# Nanobody variants against a DUF1801 domain-containing protein

The target was a DUF1801 domain-containing protein from Micrococcales.

Target sequence: MSGTTGPGDHAADDAGSAASWRDRRREAAAAHAEALAARQRAEAARARALIEEFLDGVRAGGPAPVPLHVRSYDGRARYRTPLQGWYLRRDETVGIDTDGAFYVLTAPGSLAARFRGVQPTPQDPPLVIGAGGKDGESIDLADALRRVLTGEV

Starting nanobody, numbered sequentially: EVQLVESGGGLVQPGGSLTLSCAASGFTFDRRLMAWYRQAPGKKRELVAGIGLLGVFGYMDSVKGRFTISRDNAKNSVYLQMNSLRAEDTAVYYCATGSSENFGLSGLGPLDLWGQGTLVTVSS

Computed backbone of the complex, before any changes:
Amino acid sequence: MSGTTGPGDHAADDAGSAASWRDRRREAAAAHAEALAARQRAEAARARALIEEFLDGVRAGGPAPVPLHVRSYDGRARYRTPLQGWYLRRDETVGIDTDGAFYVLTAPGSLAARFRGVQPTPQDPPLVIGAGGKDGESIDLADALRRVLTGEV
Amino acid sequence: EVQLVESGGGLVQPGGSLTLSCAASGFTFDRRLMAWYRQAPGKKRELVAGIGLLGVFGYMDSVKGRFTISRDNAKNSVYLQMNSLRAEDTAVYYCATGSSENFGLSGLGPLDLWGQGTLVTVSS
């Protein structure tokens, strides 16, 4: 069993090969994508921790939850939902239900929504509401939550 | 370098009051949950009070109504106002936080950043 494995571990043979080059490029792209996903998960976890603190505060004597409605994109219609919770913006376009789930509370207008209401799907909460959008001012999630806890606008 | 420095401990008679302060430096204070722990001789360190990023606070049952935690983000400080002190409150009091910004009130497990402690003695 002597001396059978040593030569195969030389690293000198991979630097110029087209296959080796493509493999390294794929690995770098995969590592970059994984790093981005990890950052996104960490940011969502931080946002959820803030929401958990908020829930403790409202349960300890903060404002009572209200029915949440969904607005049409043009703002002319409001649709029922089964949700109770708190709006995080004055324009009522985002909110948190009593379980801490985060929602975007806007939808395309429709006759079915007017008649039957809307069942929104929860989304991962952002640390900055409205970041990257062109539709008005962004607000830190912490500031929005603090404002609701204190009853200010 | 992250530092937490407690002050305000001392000797006080039962029924008396003390205010503990904790000055923080070397991190983004307004992004961290802050907590007070205490350790009496021969006992395990126990959580006394915590205050989160939103200012929401919690207390252990035996100090509710007597102790008040607060924070001043402009001064990078957290405070523990202790009223109606009892002999059982005698302990070294520690200010603590996590080294990560991912801690919320639900994550008030073991914290890894601690001050040196300040001794509170409640005795006649």
């Amino acid at each position: 069993m002597s001396g059978t494995t040593g030569p195969g571990d030389h690293a000198a043979d991979d630097a110029g090969s087209a296959a080796s080059w493509r493999d390294r490029r794929r690995e770098a792209a995969a590592a970059h994508a994984e790093a981005l996903a990890a950052r996104q998960r960490a940011e969502a976890a931080r946002a959820r921790a803030l929401i958990e603190e908020f829930l403790d505060g409202v349960r300890a004597g903060g404002p009572a939850p209200v029915p949440l409605h969904v607005r049409s994109y043009d703002g002319r219609a409001r649709y029922r939902t089964p949700l109770q919770g708190w709006y995080l913006r004055r324009d009522e376009t985002v909110g948190i239900d009593t379980d801490g789930a985060f929602y975007v509370l806007t939808a395309p207008g429709s006759l079915a929504a007017r008649f039957r209401g809307v069942q929104p799907t929860p989304q991962d909460p952002p640390l900055v509401i409205g970041a990257g959008g062109k539709d008005g001012e962004s607000i830190d999630l912490a500031d929005a939550l603090r404002r609701v806890l204190t009853g200010e606008v | 370098e992250v530092q937490l420095v407690e002050s305000g401990g001392g000797l006080v008679q039962p029924g008396g009051s003390l205010t503990l302060s904790c000055a923080a430096s070397g991190f983004t204070f307004d992004r961290r949950l802050m907590a007070w722990y205490r350790q009496a001789p021969g006992k395990k360190r126990e959580l006394v009070a915590g205050i989160g990023l939103l200012g929401v606070f919690g207390y252990m049952d035996s100090v509710k109504g007597r102790f008040t935690i607060s924070r001043d983000n402009a001064k990078n400080s957290v405070y523990l106002q202790m009223n109606s002190l009892r002999a059982e409150d005698t302990a070294v009091y520690y200010c603590a936080t996590g080294s990560s910004e991912n801690f919320g009130l639900s994550g008030l497990g073991p914290l890894d950043l601690w001050g040196q402690g300040t001794l509170v003695t409640v005795s006649s």

All structures and changes in binding were predicted by computation, and none was measured experimentally.

## S106D

Replacing Ser106 in CDR3 with aspartate reduced predicted binding, so the starting design remained the reference, the best design so far. The serine had only grazed the target's Glu52. The mutant could not be placed reliably, but bringing one carboxylate near another may have caused repulsion.

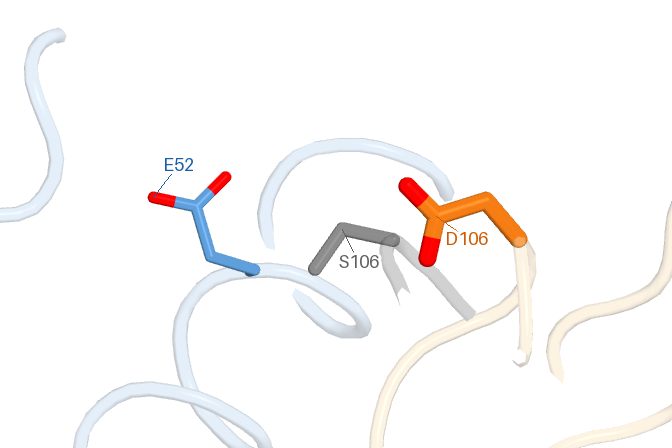
S106D overlaid on the reference pose near the target's Glu52, with the old side chain gray, the new one orange and target residues blue. Throughout, dashed lines are the polar contacts of just the one model drawn; the discussion ignores those that don't recur across predictions.

## G52D/L53H

The CDR2 mutant G52D/L53H had greatly reduced predicted binding. In the reference, Gly52 lay just against the target's Glu53, while Leu53 rested on the target's Leu50 and made backbone hydrogen bonds with its Glu53 and Arg146. No dependable pose emerged for the mutant. Aspartate may have repelled Glu53, and polar histidine may have suited Leu50 poorly, but their effects were not separated.

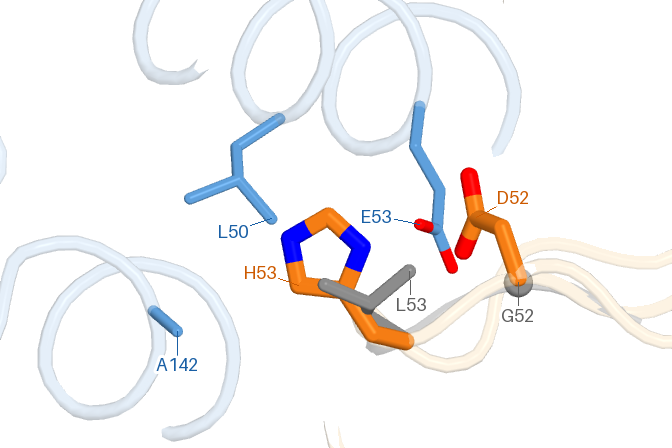
G52D/L53H overlaid on the reference pose, with the target's Leu50, Glu53 and Ala142.

## L54D/N102Y

Predicted binding fell sharply with L54D/N102Y. Leu54 in CDR2 had occupied a largely hydrophobic patch formed by the target's Leu50, Glu53, Phe54, Ala142, Leu145 and Leu149, whereas Asn102 in CDR3 had no consistent partner. The mutant's position was uncertain. The cost of burying a charge in that patch was the likelier cause, though tyrosine could have contributed.

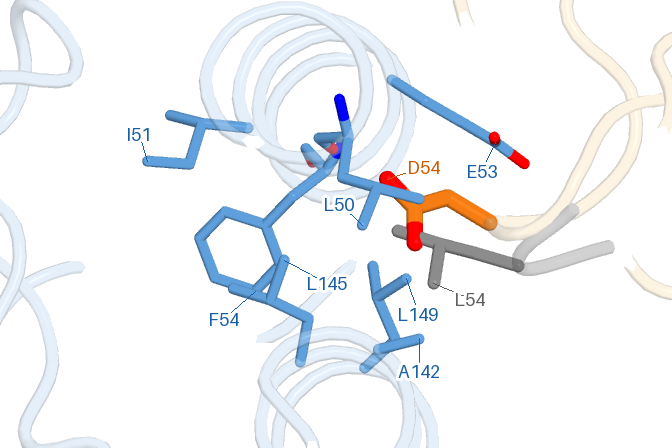
L54D overlaid on the reference pose, among target residues including Leu50, Phe54, Leu145 and Leu149.

## G55N/E101I

Together, G55N in CDR2 and E101I in CDR3 reduced predicted binding. Gly55 had made a backbone hydrogen bond with the target's Glu53, and Glu101 a salt bridge with the target's Arg46. The mutant gave no trustworthy pose. Isoleucine could not have kept the salt bridge, which may explain the loss, but neither replacement was tested alone.

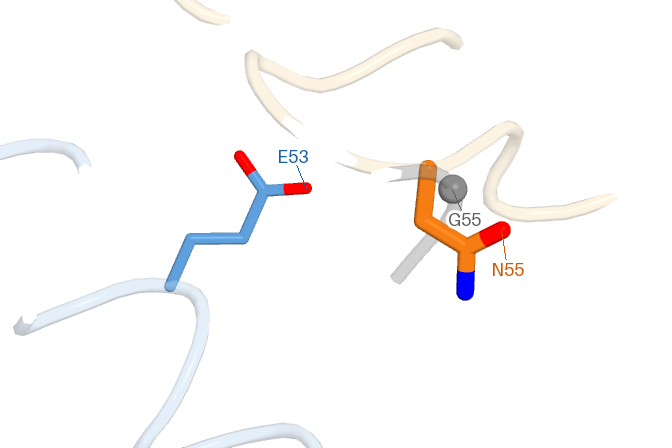
G55N beside the target's Glu53.

## G52H/L53Y

With G52H/L53Y, predicted binding was much reduced. Two aromatic rings replaced the CDR2 glycine next to the target's Glu53 and the leucine lying on the target's Leu50. Crowding was a plausible cause, although the complex was too uncertain to show new contacts.

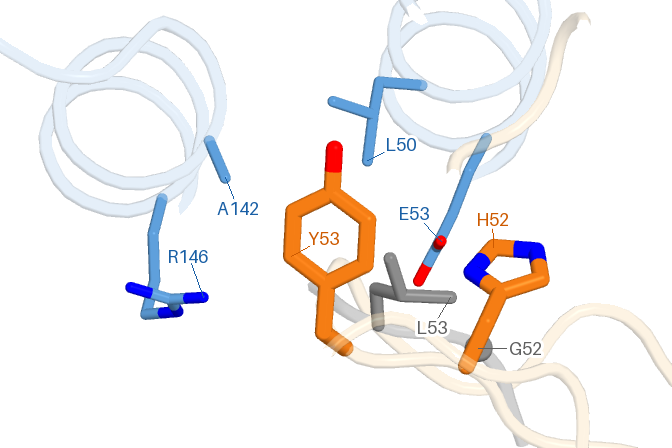
G52H/L53Y overlaid on the reference pose, with the target's Leu50, Glu53, Ala142 and Arg146.

## L53I

The single replacement L53I improved predicted binding, and this mutant became the reference. Like leucine, Ile53 sat against the target's Leu50 and made backbone hydrogen bonds with its Glu53 and Arg146. The difference appeared next door, where the binder's Leu54 now also packed against Arg146. Isoleucine, similarly hydrophobic but branched closer to the backbone, may have adjusted how the loop lay on the target.

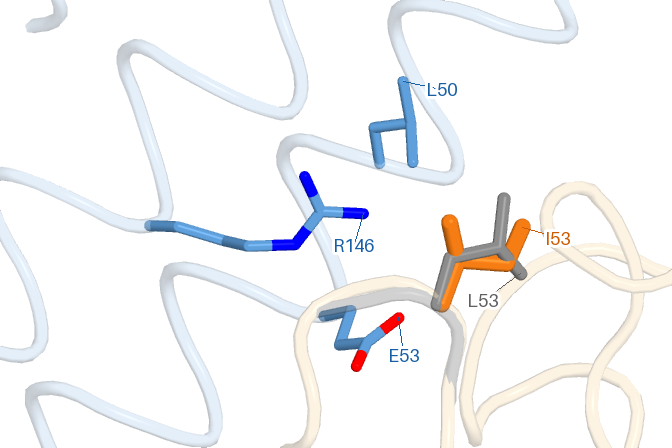
L53I with the target's Leu50, Glu53 and Arg146.

## G52V/F103E

Against the new reference, G52V/F103E strongly reduced predicted binding. Gly52 had brushed the target's Glu53, and Phe103 in CDR3 the target's Ala49; the mutant had no well-defined pose. This was another loss involving a side chain at binder position 52, suggesting a lack of room there, but exchanging an aromatic ring for a charge at 103 could also have mattered.

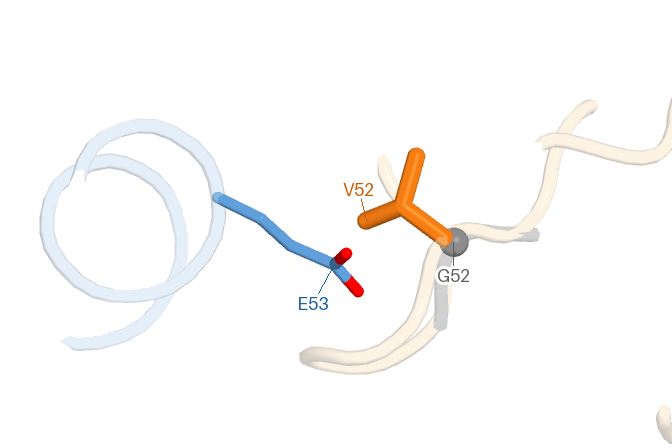
G52V overlaid on the reference pose beside the target's Glu53.

## F57T/G58K

F57T/G58K in CDR2 greatly improved predicted binding, and both replacements were carried forward. Neither Phe57 nor Gly58 had held a consistent contact with the target. Thr57 made none either, but Lys58 formed a salt bridge with the target's Asp56, while the binder's Leu54 lost its contact with the target's Arg146. The new charge pair was the most visible explanation, although an indirect effect of Thr57 could not be excluded.

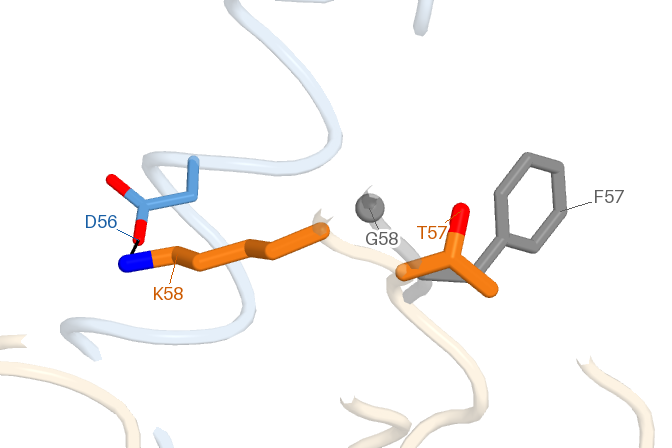
F57T/G58K with the target's Asp56.

## S100W/E101Y

A large reduction in predicted binding followed S100W/E101Y in CDR3. In this reference, Ser100 and Glu101 made only light contact with the target's Arg46 and Ala49, and Glu101 also with its Ala45. The mutant's placement was unreliable. Two bulky rings may not have fitted against this helix, and the pair also removed a negative charge near Arg46.

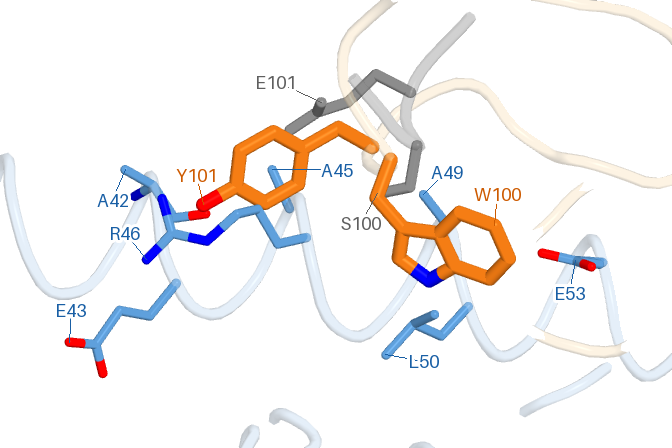
S100W/E101Y overlaid on the reference pose, facing target residues including Ala45, Arg46 and Ala49.

## G52T

G52T alone was enough to reduce predicted binding severely. Threonine pressed against the target's Glu53, which glycine had scarcely reached. The binder's Gly55 and Val56 lost their backbone hydrogen bonds to that glutamate, and Val56 lost its packing against the target's Asp56.

CDR3 gained contacts, with Glu101 and Phe103 on the target's Arg46 and Phe103 also on its Leu50, but these did not compensate. Even a modest side chain at position 52 thus appeared to disturb the way the CDR2 backbone held Glu53, consistent with the losses in mutants carrying aspartate, histidine or valine there.

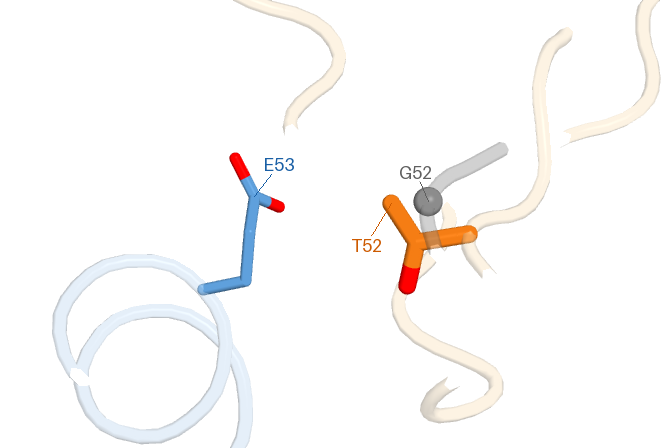
G52T beside the target's Glu53.

## L54D/K58R

The L54D/K58R mutant showed far lower predicted binding than the reference. Leu54 had filled the target's hydrophobic patch and Lys58 had paired with its Asp56, but the new residues could not be located with confidence. Because arginine kept the positive charge, aspartate facing a nonpolar surface was again the more probable cause.

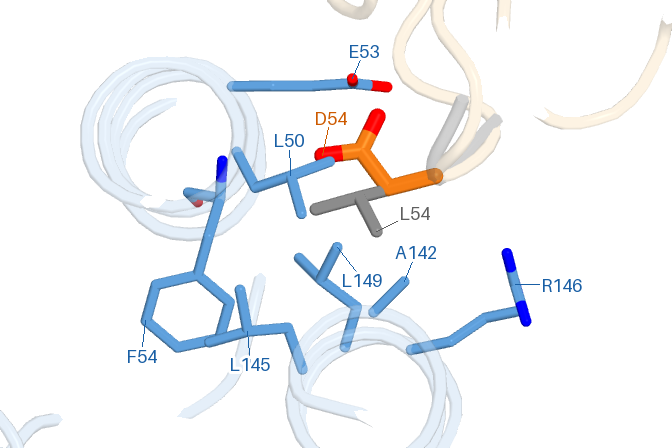
L54D overlaid on the reference pose, with target residues including Leu50, Phe54, Ala142, Leu145 and Leu149.

## N102E/P110E

Predicted binding improved with N102E/P110E in CDR3, making this mutant the reference. Unlike Asn102, Glu102 packed against the target's Ala45, while position 110 had no lasting target contact before or after. Elsewhere, the binder's Glu101 packed against the target's Arg46 and recovered its salt bridge with it, and Leu54 regained contact with the target's Arg146. A more acidic loop may have suited the surroundings of Arg46, or removing proline may have let CDR3 settle differently. Neither replacement could be credited alone.

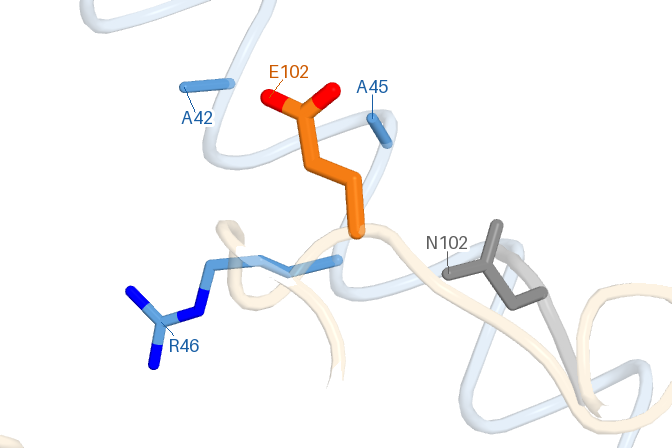
N102E with the target's Ala42, Ala45 and Arg46, the previous binder overlaid on the new pose.

## F103V/S106K

F103V/S106K left predicted binding essentially unchanged, and the reference was kept. Val103 skimmed the target's Ala49 as phenylalanine had. Ser106 had by now formed backbone and side-chain hydrogen bonds with the target's Glu52, whereas Lys106 hardly touched it. The salt bridge from the binder's Lys58 to the target's Asp56 also disappeared. The contacts did not explain why these losses were tolerated.

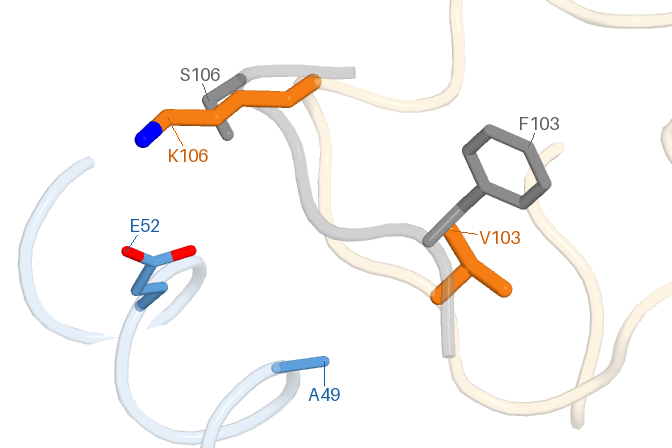
F103V/S106K with the target's Ala49 and Glu52.

## L54M

L54M reduced predicted binding. Methionine kept the backbone hydrogen bond to the target's Glu53 and much of leucine's packing, but no longer engaged the target's Ala142 or Leu149. The binder's Lys58 lost its salt bridge, and its Glu102 came off the target's Ala45.

Meanwhile, Arg31 in CDR1 left the like-charged Arg46 of the target and formed salt bridges with the target's Asp140 and Asp143, though this brought it near Arg146. The net loss suggested that leucine's branched shape mattered as well as its hydrophobicity.

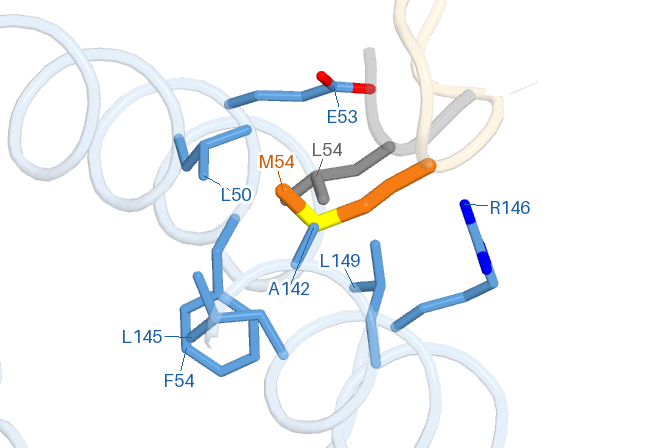
L54M among the target's Leu50, Glu53, Phe54, Ala142, Leu145, Arg146 and Leu149.

## L54S/V56A

Combining L54S with V56A reduced predicted binding by a wide margin. Leu54 had covered the hydrophobic patch, while Val56 had lain against the target's Glu53, Asp56 and Gly57, and both had made backbone hydrogen bonds with Glu53. The nanobody adopted a different pose, in which neither Ser54 nor Ala56 held a stable contact. Shrinking both side chains probably removed the packing that anchored CDR2.

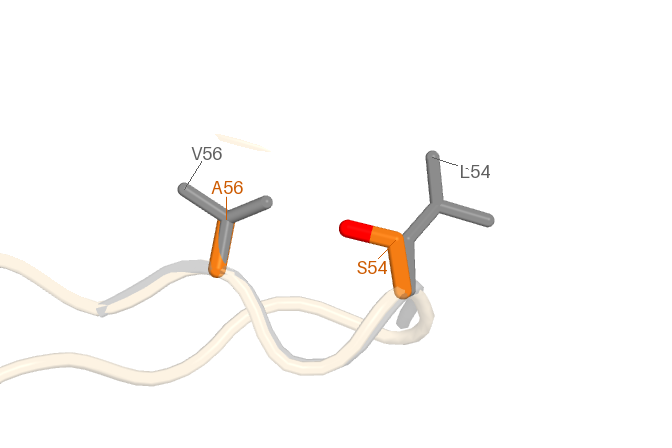
L54S/V56A, with the reference binder overlaid on the new pose and no target residue near enough to draw.

## L54S/V56I

For L54S/V56I, predicted binding was also greatly reduced. The pose changed again, and Ser54 and Ile56 retained none of the contacts made by Leu54 and Val56. Similar outcomes with a smaller and a larger residue at position 56 pointed to the shared serine as the likely cause, although L54S was not tested alone.

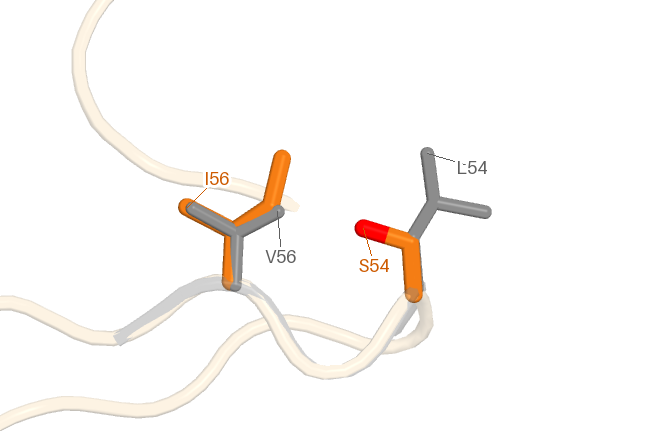
L54S/V56I, with the reference binder overlaid on the new pose and the target too distant to appear.

## G55K

G55K made no appreciable difference to predicted binding and was not carried forward. Lys55 kept the backbone hydrogen bond that glycine had made with the target's Glu53. This position appeared to contribute through its main chain, with room for a long side chain.

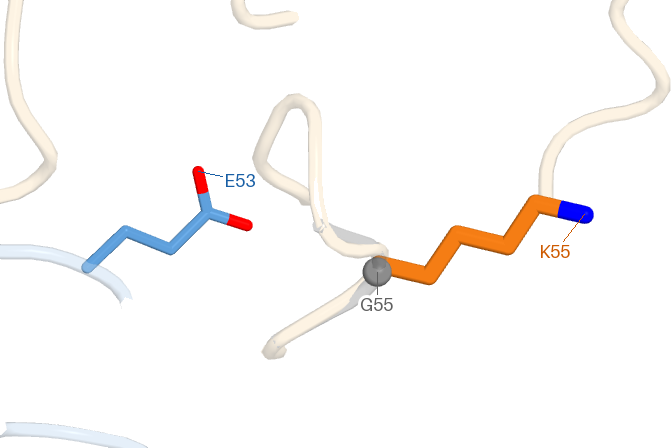
G55K beside the target's Glu53.

## Resulting design

The best design overall carried L53I/F57T/G58K/N102E/P110E. Its predicted binding was greatly improved over the start, and its interface was modelled with confidence.

Final sequence: EVQLVESGGGLVQPGGSLTLSCAASGFTFDRRLMAWYRQAPGKKRELVAGIGILGVTKYMDSVKGRFTISRDNAKNSVYLQMNSLRAEDTAVYYCATGSSEEFGLSGLGELDLWGQGTLVTVSS

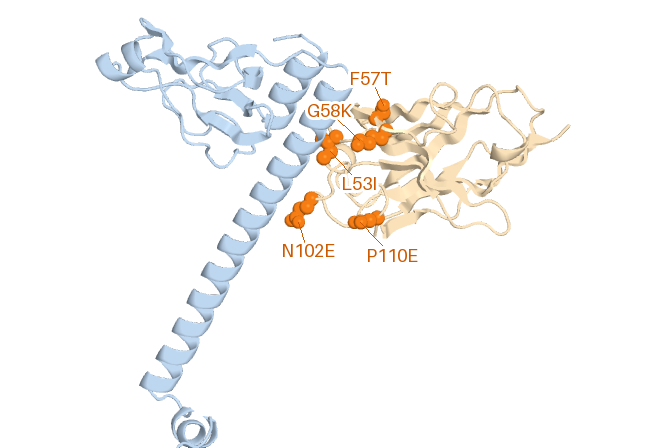
The whole final complex, with the target pale blue, the binder pale orange and side chains that differ from the start as orange spheres.

## What the predictions favored

CDR2 carried the core of the modelled interface, against a helical surface of the target. The predictions favored leucine at binder position 54, in the patch around the target's Leu50, Phe54, Leu145 and Leu149, flanked by the nonpolar Ile53 and Val56. The backbone of binder residues 53 to 56 held the target's Glu53, an arrangement that appeared to need glycine at 52 but tolerated lysine at 55.

Around this core, the predictions favored complementary charge and polarity: Lys58 opposite the target's Asp56, an acidic CDR3 with Glu101 at its Arg46 and Glu102 at its Ala45, and Ser106 at its Glu52. This evidence was less direct, since Lys58 and Glu102 each arrived with a second replacement, and one mutant lost the Lys58 salt bridge and the Ser106 hydrogen bonds at no evident cost.

The predictions disfavored every side chain tried at binder position 52, methionine at 54 and an acid at 106. Judging from paired replacements, they also argued against charged or small polar residues at 54, and against trading Glu101 for a hydrophobic or aromatic residue.